The target is a response regulator from Filimonas.

Target sequence: MDTAHSEKKRILIIEDDTDECDLMAEHFSRYFRISGFVDNYDELMHLIQPEQPPQLILTSLNLPRKNGLEILQELKSNKNLQQIPVIIMSVSFPDFLKTQAMQMGASACVDKPELYSNYATFCKDIYNLTMQ

Starting nanobody, numbered sequentially along its chain: EVQLQASGGGFVQPGGSLRLSCAASGATSSIKMMGWFRQAPGKEREFVSAISTGILDFHYYADSVKGRFTISRDNSKNTVYLQMNSLRAEDTATYYCAWSGSYRIHTGADYWGQGTQVTVSS

This is the structural model for those sequences.
Amino acid sequence: MDTAHSEKKRILIIEDDTDECDLMAEHFSRYFRISGFVDNYDELMHLIQPEQPPQLILTSLNLPRKNGLEILQELKSNKNLQQIPVIIMSVSFPDFLKTQAMQMGASACVDKPELYSNYATFCKDIYNLTMQ
Amino acid sequence: EVQLQASGGGFVQPGGSLRLSCAASGATSSIKMMGWFRQAPGKEREFVSAISTGILDFHYYADSVKGRFTISRDNSKNTVYLQMNSLRAEDTATYYCAWSGSYRIHTGADYWGQGTQVTVSS
């Protein structure tokens, strides 16, 4: 286990692809306590217990109804959630969108690996970002 | 193939408690989530609660049951439990145990067990 002995941070993952959720569940559980998997902001508000809010939100950029930038905007506009760090991820993440996301208050923008075999490294890199 | 065996339904007065259980057997390695849906007469089936299996440790509750129902699991028995407290007449329904190969079971399940009746009445 590569985690310090302190309590693991709670992470919420916004992702609609079930295979990617499975991979993230397998690898993120080493570093984080997973609060759940949702595919939109409305699910987040209904499924998460308000007494234990996530301490990190990881959202995919490409989602069917609201994309990750729209979700970022809503999170940063909500007084109860705006302090939670948000990381946006995508397989195809152009630099101009990364710049826009950072200007909108994202804590980081990351590229998803194209190969599922690389998800262990991806998840470790996310963890290392949150330790900086 | 996964088989589900649900039990624990019954009749109870408002304010009472019941505990449902659901045991899974067969090809259980494919299960990511187990949980409960319910259907009252004349209504659509609705999500109640679900919990992850295996090494993950998270759960979901529908708004209508938060604070009153508690889901738990015994991984060694592939069994989930729903403790239903402070029951109300509107909790009267057939409760279905369900499983999913997805961590997002609340939008739908891969399989539904036979229902067990819960009736809350004076």

All structures and binding effects described here are computed, not measured.

## Step 1: L56F and Y103S

The binder's Leu56, in CDR2, grazes target Ala25 and Ser29, while Tyr103, in CDR3, rests against target Ala25 and Phe37. Following L56F and Y103S, the predicted complex is far less stable, so the starting design remains the incumbent. No reliable pose emerges; losing the tyrosine ring and enlarging residue 56 are both possible causes.

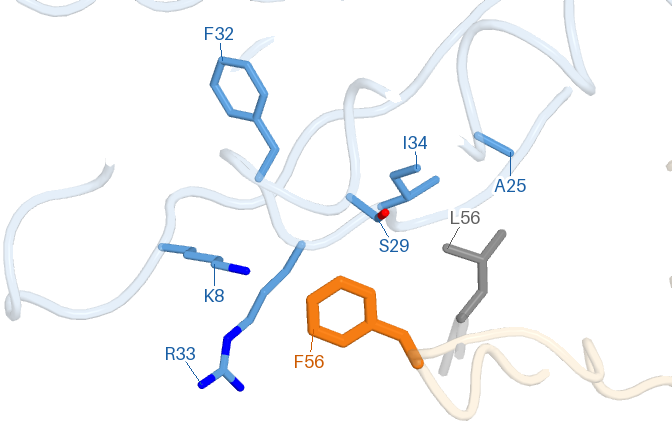
L56F overlaid on the earlier pose, with the old side chain gray, the new one orange, and target residues including Ala25, Ser29 and Ile34 blue. In every panel, a dashed line is a polar contact in that particular model; a bond that most other predictions lack is treated as absent in the text.

## Step 2: F58G and Y103W

Binder Phe58, in CDR2, lies along the target loop from Ile34 to Phe37, and binder Tyr103 meets target Ala25 and Phe37. Making F58G and Y103W strengthens predicted binding, and both carry forward.

Gly58 forms a backbone-to-backbone hydrogen bond with target Ser35, and Trp103 adds target Asp22 to the tyrosine's partners. Binder Leu56 now reaches target Ile34 and Phe37, while framework contacts shift. Removing a side chain may let CDR2 settle closer as the larger ring covers more helix, but their contributions cannot be separated.

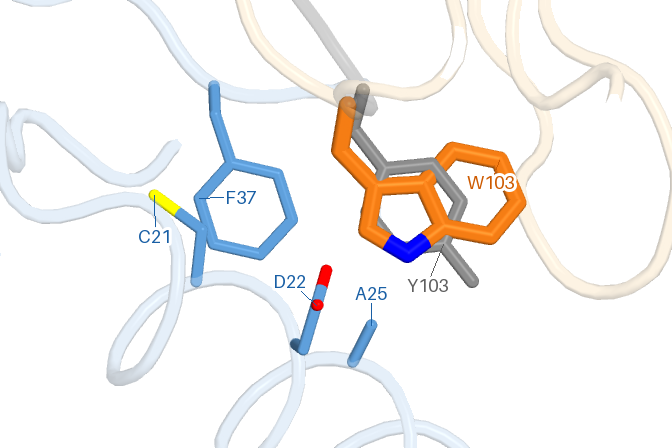
Y103W with target Cys21, Asp22, Ala25 and Phe37.

## Step 3: I55R and R104L

The binder is changed by I55R and R104L. Its Ile55, in CDR2, touches target Ala25; its Arg104, in CDR3, contacts target Asp16 and Cys21 and forms a salt bridge with Asp39. What follows is enhanced predicted binding and a new incumbent.

Arg55 only skims the target. Leu104 gives up the salt bridge but keeps those neighbors and adds target Phe37 and Val38, suggesting that nonpolar fit can outweigh charge pairing here.

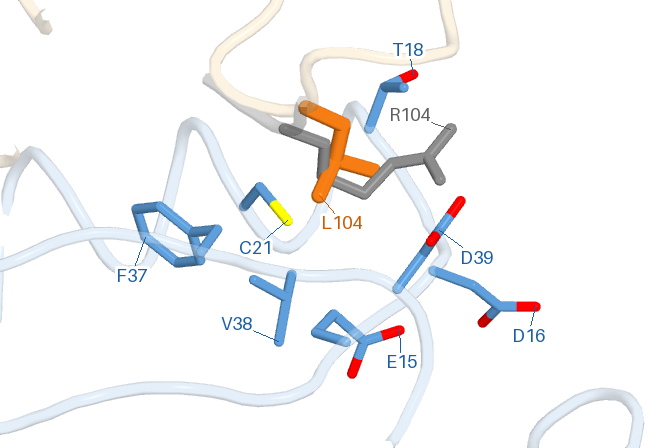
R104L with target Asp16, Cys21, Phe37, Val38 and Asp39.

## Step 4: S52W and W103R

Binder Ser52, in CDR2, brushes target Ser35, and binder Trp103 covers target Cys21, Asp22, Ala25 and Phe37. The S52W and W103R variant is predicted to bind far worse and is dropped. It has no dependable pose. Tryptophan may crowd position 52, or arginine may replace the broad ring poorly.

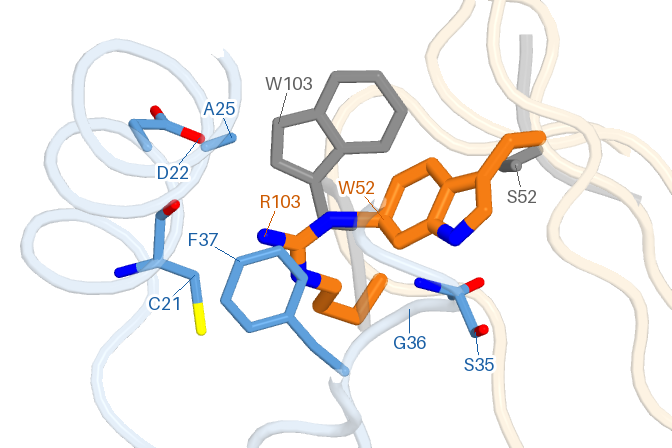
S52W and W103R overlaid on the earlier pose, with target Asp22, Ala25, Ser35 and Phe37.

## Step 5: L104D

Binder Leu104 nestles among target Asp16, Cys21, Phe37, Val38 and Asp39. The L104D change alone sharply decreases predicted affinity, and the incumbent stays. The variant cannot be placed confidently, but aspartate probably sacrifices nonpolar packing while bringing negative charge near two target aspartates.

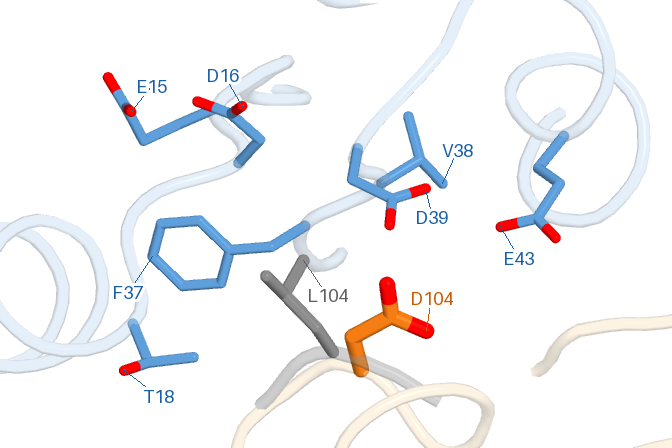
L104D overlaid on the earlier pose, with target Asp16, Phe37, Val38 and Asp39.

## Step 6: G101R

Binder Gly101, in CDR3, has no lasting contact with the target. The computed effect of G101R on binding is favorable, and the mutation is kept. Arg101 makes no lasting contact either, so the contacts do not explain the gain.

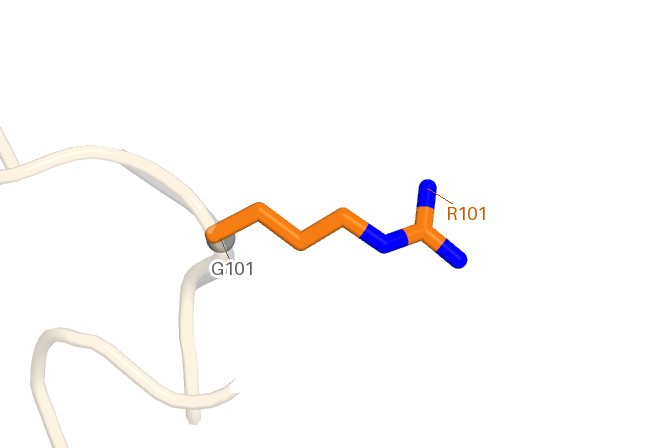
G101R, with no target residue near enough to draw.

## Step 7: L104Y and T107S

In CDR3, binder Leu104 fills its site beside target Phe37 and Val38, and binder Thr107 touches target Asp39. Following L104Y and T107S, the modelled complex is less stable, and neither is kept.

Tyr104 hydrogen-bonds to the backbone of target Glu15 and reaches Thr18, but leaves Asp16 and Cys21. Binder Ser107 has no steady partner. The new bond apparently fails to repay the lost packing.

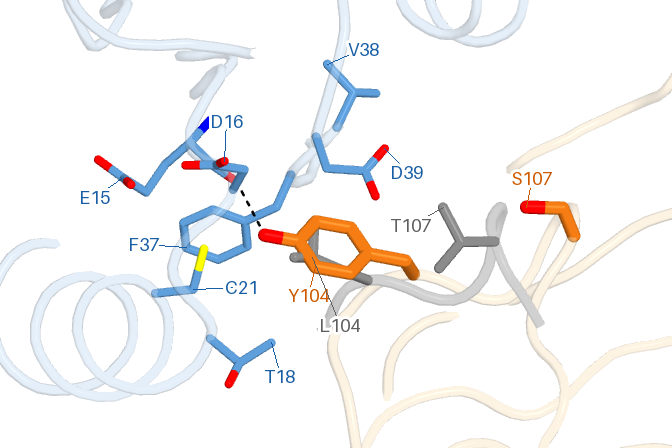
L104Y and T107S with target Glu15, Thr18, Phe37 and Asp39.

## Step 8: H59K and L104F

Binder His59, in CDR2, hydrogen-bonds through its backbone to target Gln49, while binder Leu104 spans target Asp16, Cys21 and Phe37 to Asp39. Introducing H59K and L104F weakens predicted binding, so the incumbent stands. Lys59 loses the bond, and Phe104 touches only target Gly36 and Phe37. Either loss could matter; hydrophobicity alone does not seem to reproduce leucine's fit.

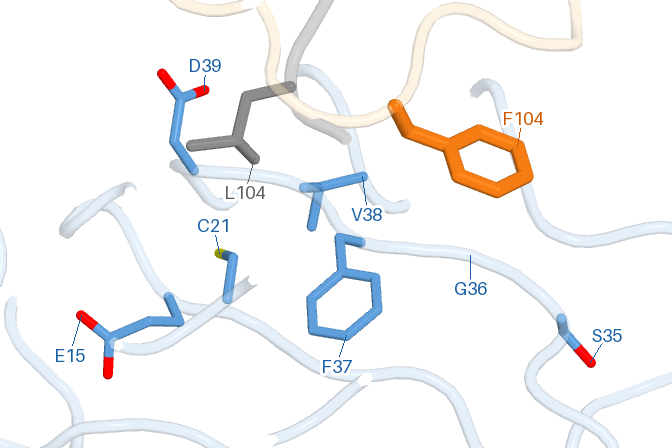
L104F with target Cys21, Gly36, Phe37 and Val38.

## Step 9: D57Q and T107V

The binder is changed by D57Q and T107V. Its Asp57, in CDR2, forms a salt bridge with target Arg33 and pairs backbones with Ile34; its Thr107 touches target Asp39. What follows is severe impairment of predicted binding, and the pair is discarded. No trustworthy pose results. Losing the salt bridge is a plausible cause, though T107V may contribute.

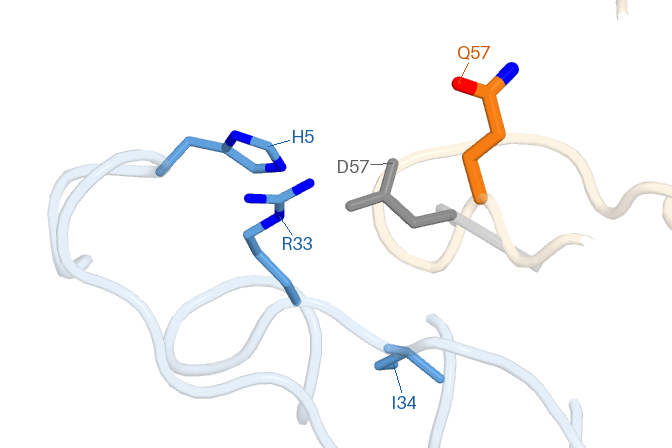
D57Q overlaid on the earlier pose, with target His5, Arg33 and Ile34.

## Step 10: L56F and L104V

Binder Leu56 sits against target Ala25, Ile34 and Phe37, sharing that last residue with binder Leu104. The L56F and L104V variant is expected to bind far worse and is set aside. Its pose is uncertain. Phenylalanine may be too bulky for one site, or valine too short for the other.

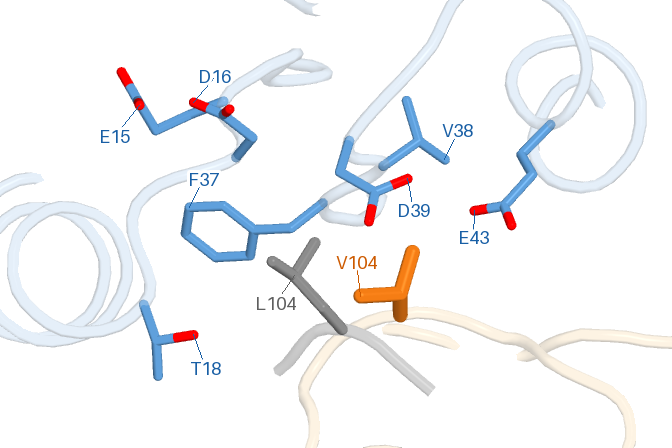
L104V with target Asp16, Phe37, Val38 and Asp39.

## Step 11: D57Y and L104S

Binder Asp57 pairs with target Arg33, and binder Leu104 lies against target Phe37 and its neighbors. Together, D57Y and L104S greatly decrease predicted affinity, leaving the incumbent in place. No convincing pose is found, perhaps because a charge pair and a nonpolar anchor disappear at once.

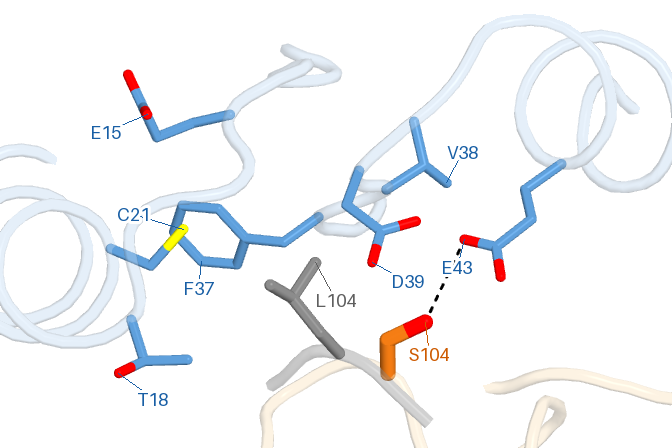
L104S with target Cys21, Phe37, Val38 and Asp39.

## Step 12: G58D and H106K

Binder Gly58 pairs backbones with target Ser35. Binder His106, in CDR3, both touches and hydrogen-bonds to target Glu43 and His46. The computed effect of G58D and H106K is strongly detrimental, and both are rejected. Without a reliable pose, the reasons are tentative: aspartate may obstruct the close backbone approach, and lysine may miss histidine's bonding geometry.

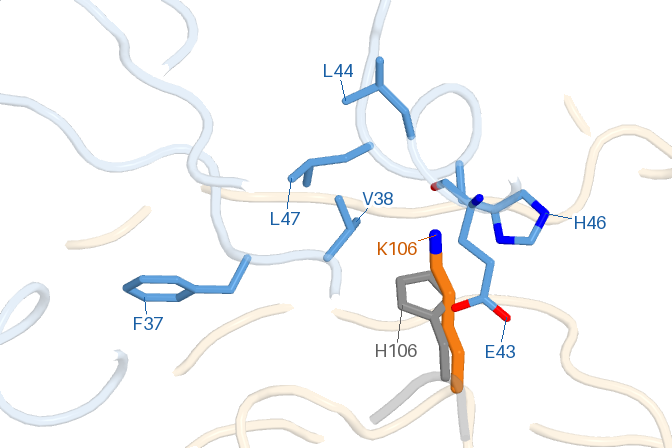
H106K overlaid on the earlier pose, with target Glu43, His46 and Leu47.

## Step 13: L56I

Binder Leu56 contacts target Ala25, Ile34 and Phe37. Following L56I, the predicted complex is less stable, so leucine stays. Ile56 keeps the first two partners but loses target Phe37. The two side chains are isomers, so the position of the branch probably decides the fit.

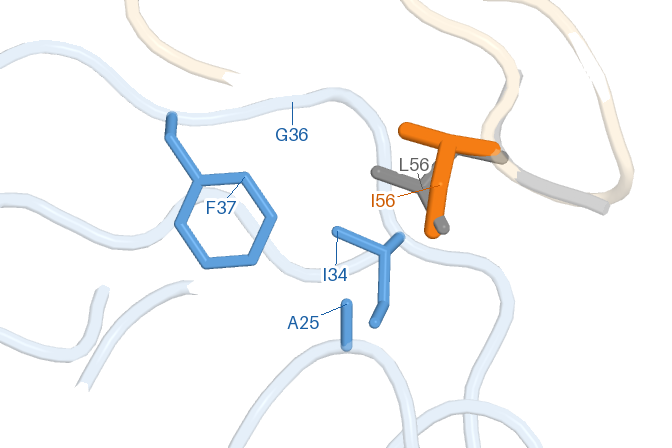
L56I with target Ala25, Ile34, Gly36 and Phe37.

## Step 14: R55D and L104R

In the incumbent, Arg55 leans on target Ser29, and Leu104 has partners including target Cys21 and Val38. Making R55D and L104R greatly weakens predicted binding, and neither carries forward.

Arg104 restores the salt bridge to target Asp39 and bonds to the Asp16 backbone, but loses Cys21 and Val38. Binder Asp55 has no steady contact, binder Asp57 loses its salt bridge, and binder Trp103 leaves target Cys21. These scattered losses likely outweigh the recovered charge pair.

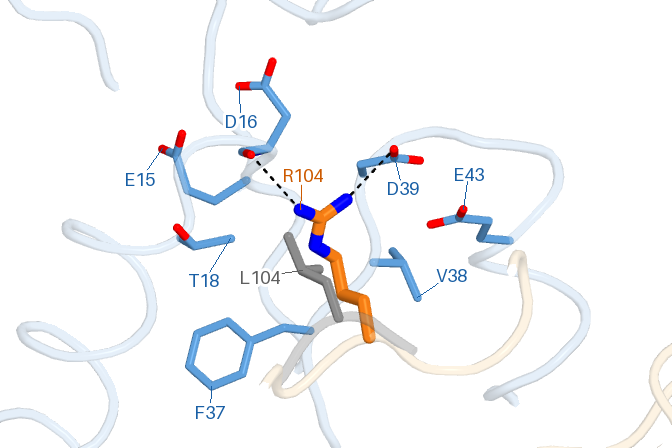
L104R with target Asp16, Phe37, Val38 and Asp39.

## Step 15: L56V and L104M

The binder is changed by L56V and L104M, replacing two leucines that both touch target Phe37. What follows is impaired predicted binding, and the incumbent holds.

Val56 loses target Ala25, while Met104 trades target Asp16 and Cys21 for Thr18. Binder Arg55 gains target Ala25 and Glu26, but binder Gly58 loses its backbone bond, suggesting a less well seated CDR2.

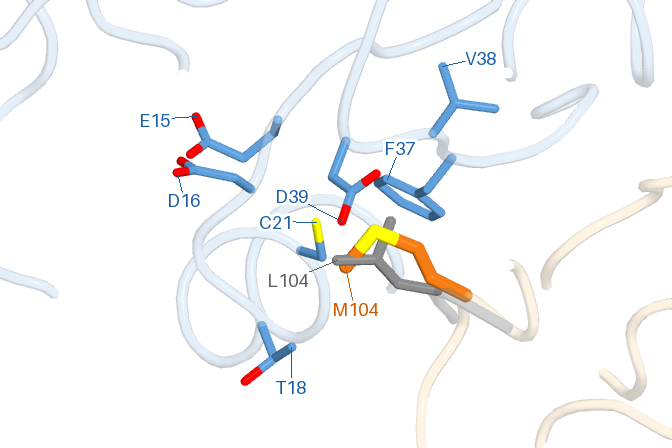
L104M with target Thr18, Phe37, Val38 and Asp39.

## Step 16: R55N and H59L

Binder Arg55 touches target Ser29, and the backbone of binder His59 bonds to target Gln49. The R55N and H59L variant is predicted to bind better and becomes the incumbent.

Asn55 only grazes target Ser29, and Leu59 preserves the backbone bond. In the binder's framework, Tyr60 gains contact with target His46, and Lys66 bonds to the backbone of target Ile48. The benefit may therefore be indirect.

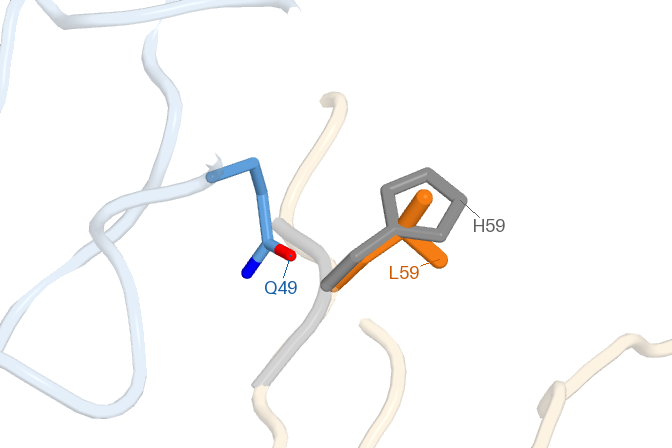
H59L with target Gln49.

## Step 17: N55S and S102I

Binder Asn55 lightly touches target Ser29, and binder Ser102, in CDR3, brushes target Thr18. The N55S and S102I changes sharply decrease predicted affinity and are discarded. No reliable pose emerges, and such faint original contacts do not explain so large a loss.

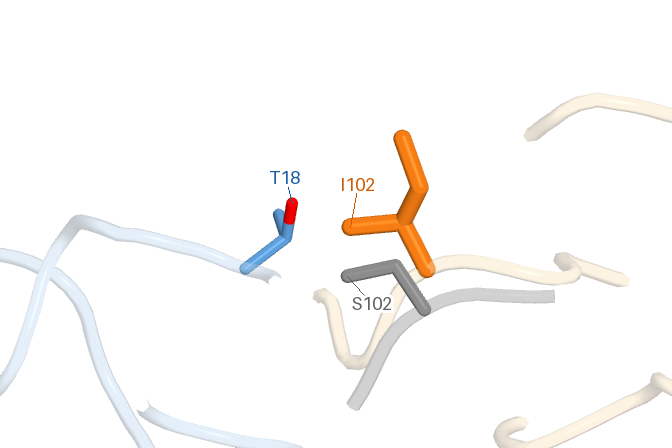
S102I overlaid on the earlier pose, with target Thr18.

## Step 18: L59Q and W103H

Binder Leu59 makes its backbone bond to target Gln49, and binder Trp103 covers target Cys21, Asp22, Ala25 and Phe37. The computed effect of L59Q and W103H is strongly detrimental, so the incumbent remains. Gln59 loses the bond and merely skims the target. His103 keeps all of tryptophan's partners, though its smaller, more polar ring probably buries them less well. Either mutation could be responsible.

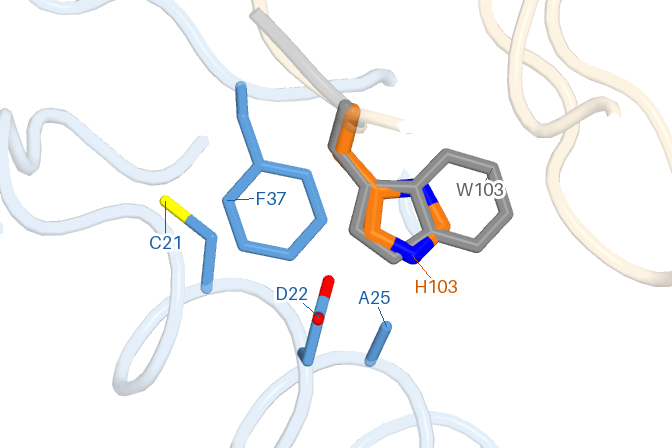
W103H with target Cys21, Asp22, Ala25 and Phe37.

## The resulting design

The best design overall comes from step 16. It carries I55N, F58G, H59L, G101R, Y103W and R104L, and is predicted to bind far better than the start, with a confidently modelled interface.

Final sequence: EVQLQASGGGFVQPGGSLRLSCAASGATSSIKMMGWFRQAPGKEREFVSAISTGNLDGLYYADSVKGRFTISRDNSKNTVYLQMNSLRAEDTATYYCAWSRSWLIHTGADYWGQGTQVTVSS

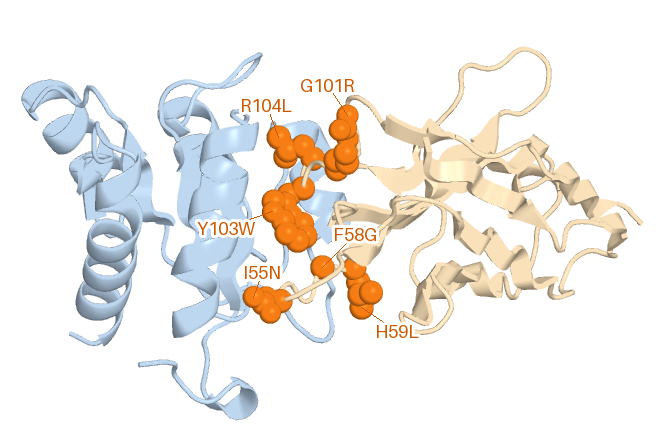
The final complex, with the target pale blue, the binder pale orange and side chains that differ from the start as orange spheres.

## What this target wants

The predictions favor closely fitted nonpolar side chains around target Phe37: leucine at binder position 56, tryptophan at 103 and leucine at 104. Single mutations show that isoleucine is a poorer fit at 56 and aspartate a far poorer one at 104, while the other preferences at these sites rest on paired mutations.

They also favor a CDR2 that hugs the target loop, with binder Asp57 pairing with target Arg33 and binder Gly58 bonding to target Ser35. Binder His106 supplies a hydrogen-bonding ring for target Glu43 and His46. The backbone of binder Leu59 and framework residues Phe47, Tyr60, Tyr61 and Lys66 hold the target stretch from Met45 to Gln49, and binder Lys32 pairs with target Asp22. Arginine is favored at binder position 101 despite having no steady contact.

The predictions argue against shrinking the ring at 103, reshaping the leucines at 56 and 104, removing the charge at 57, or giving up packing at 104 to gain a polar bond.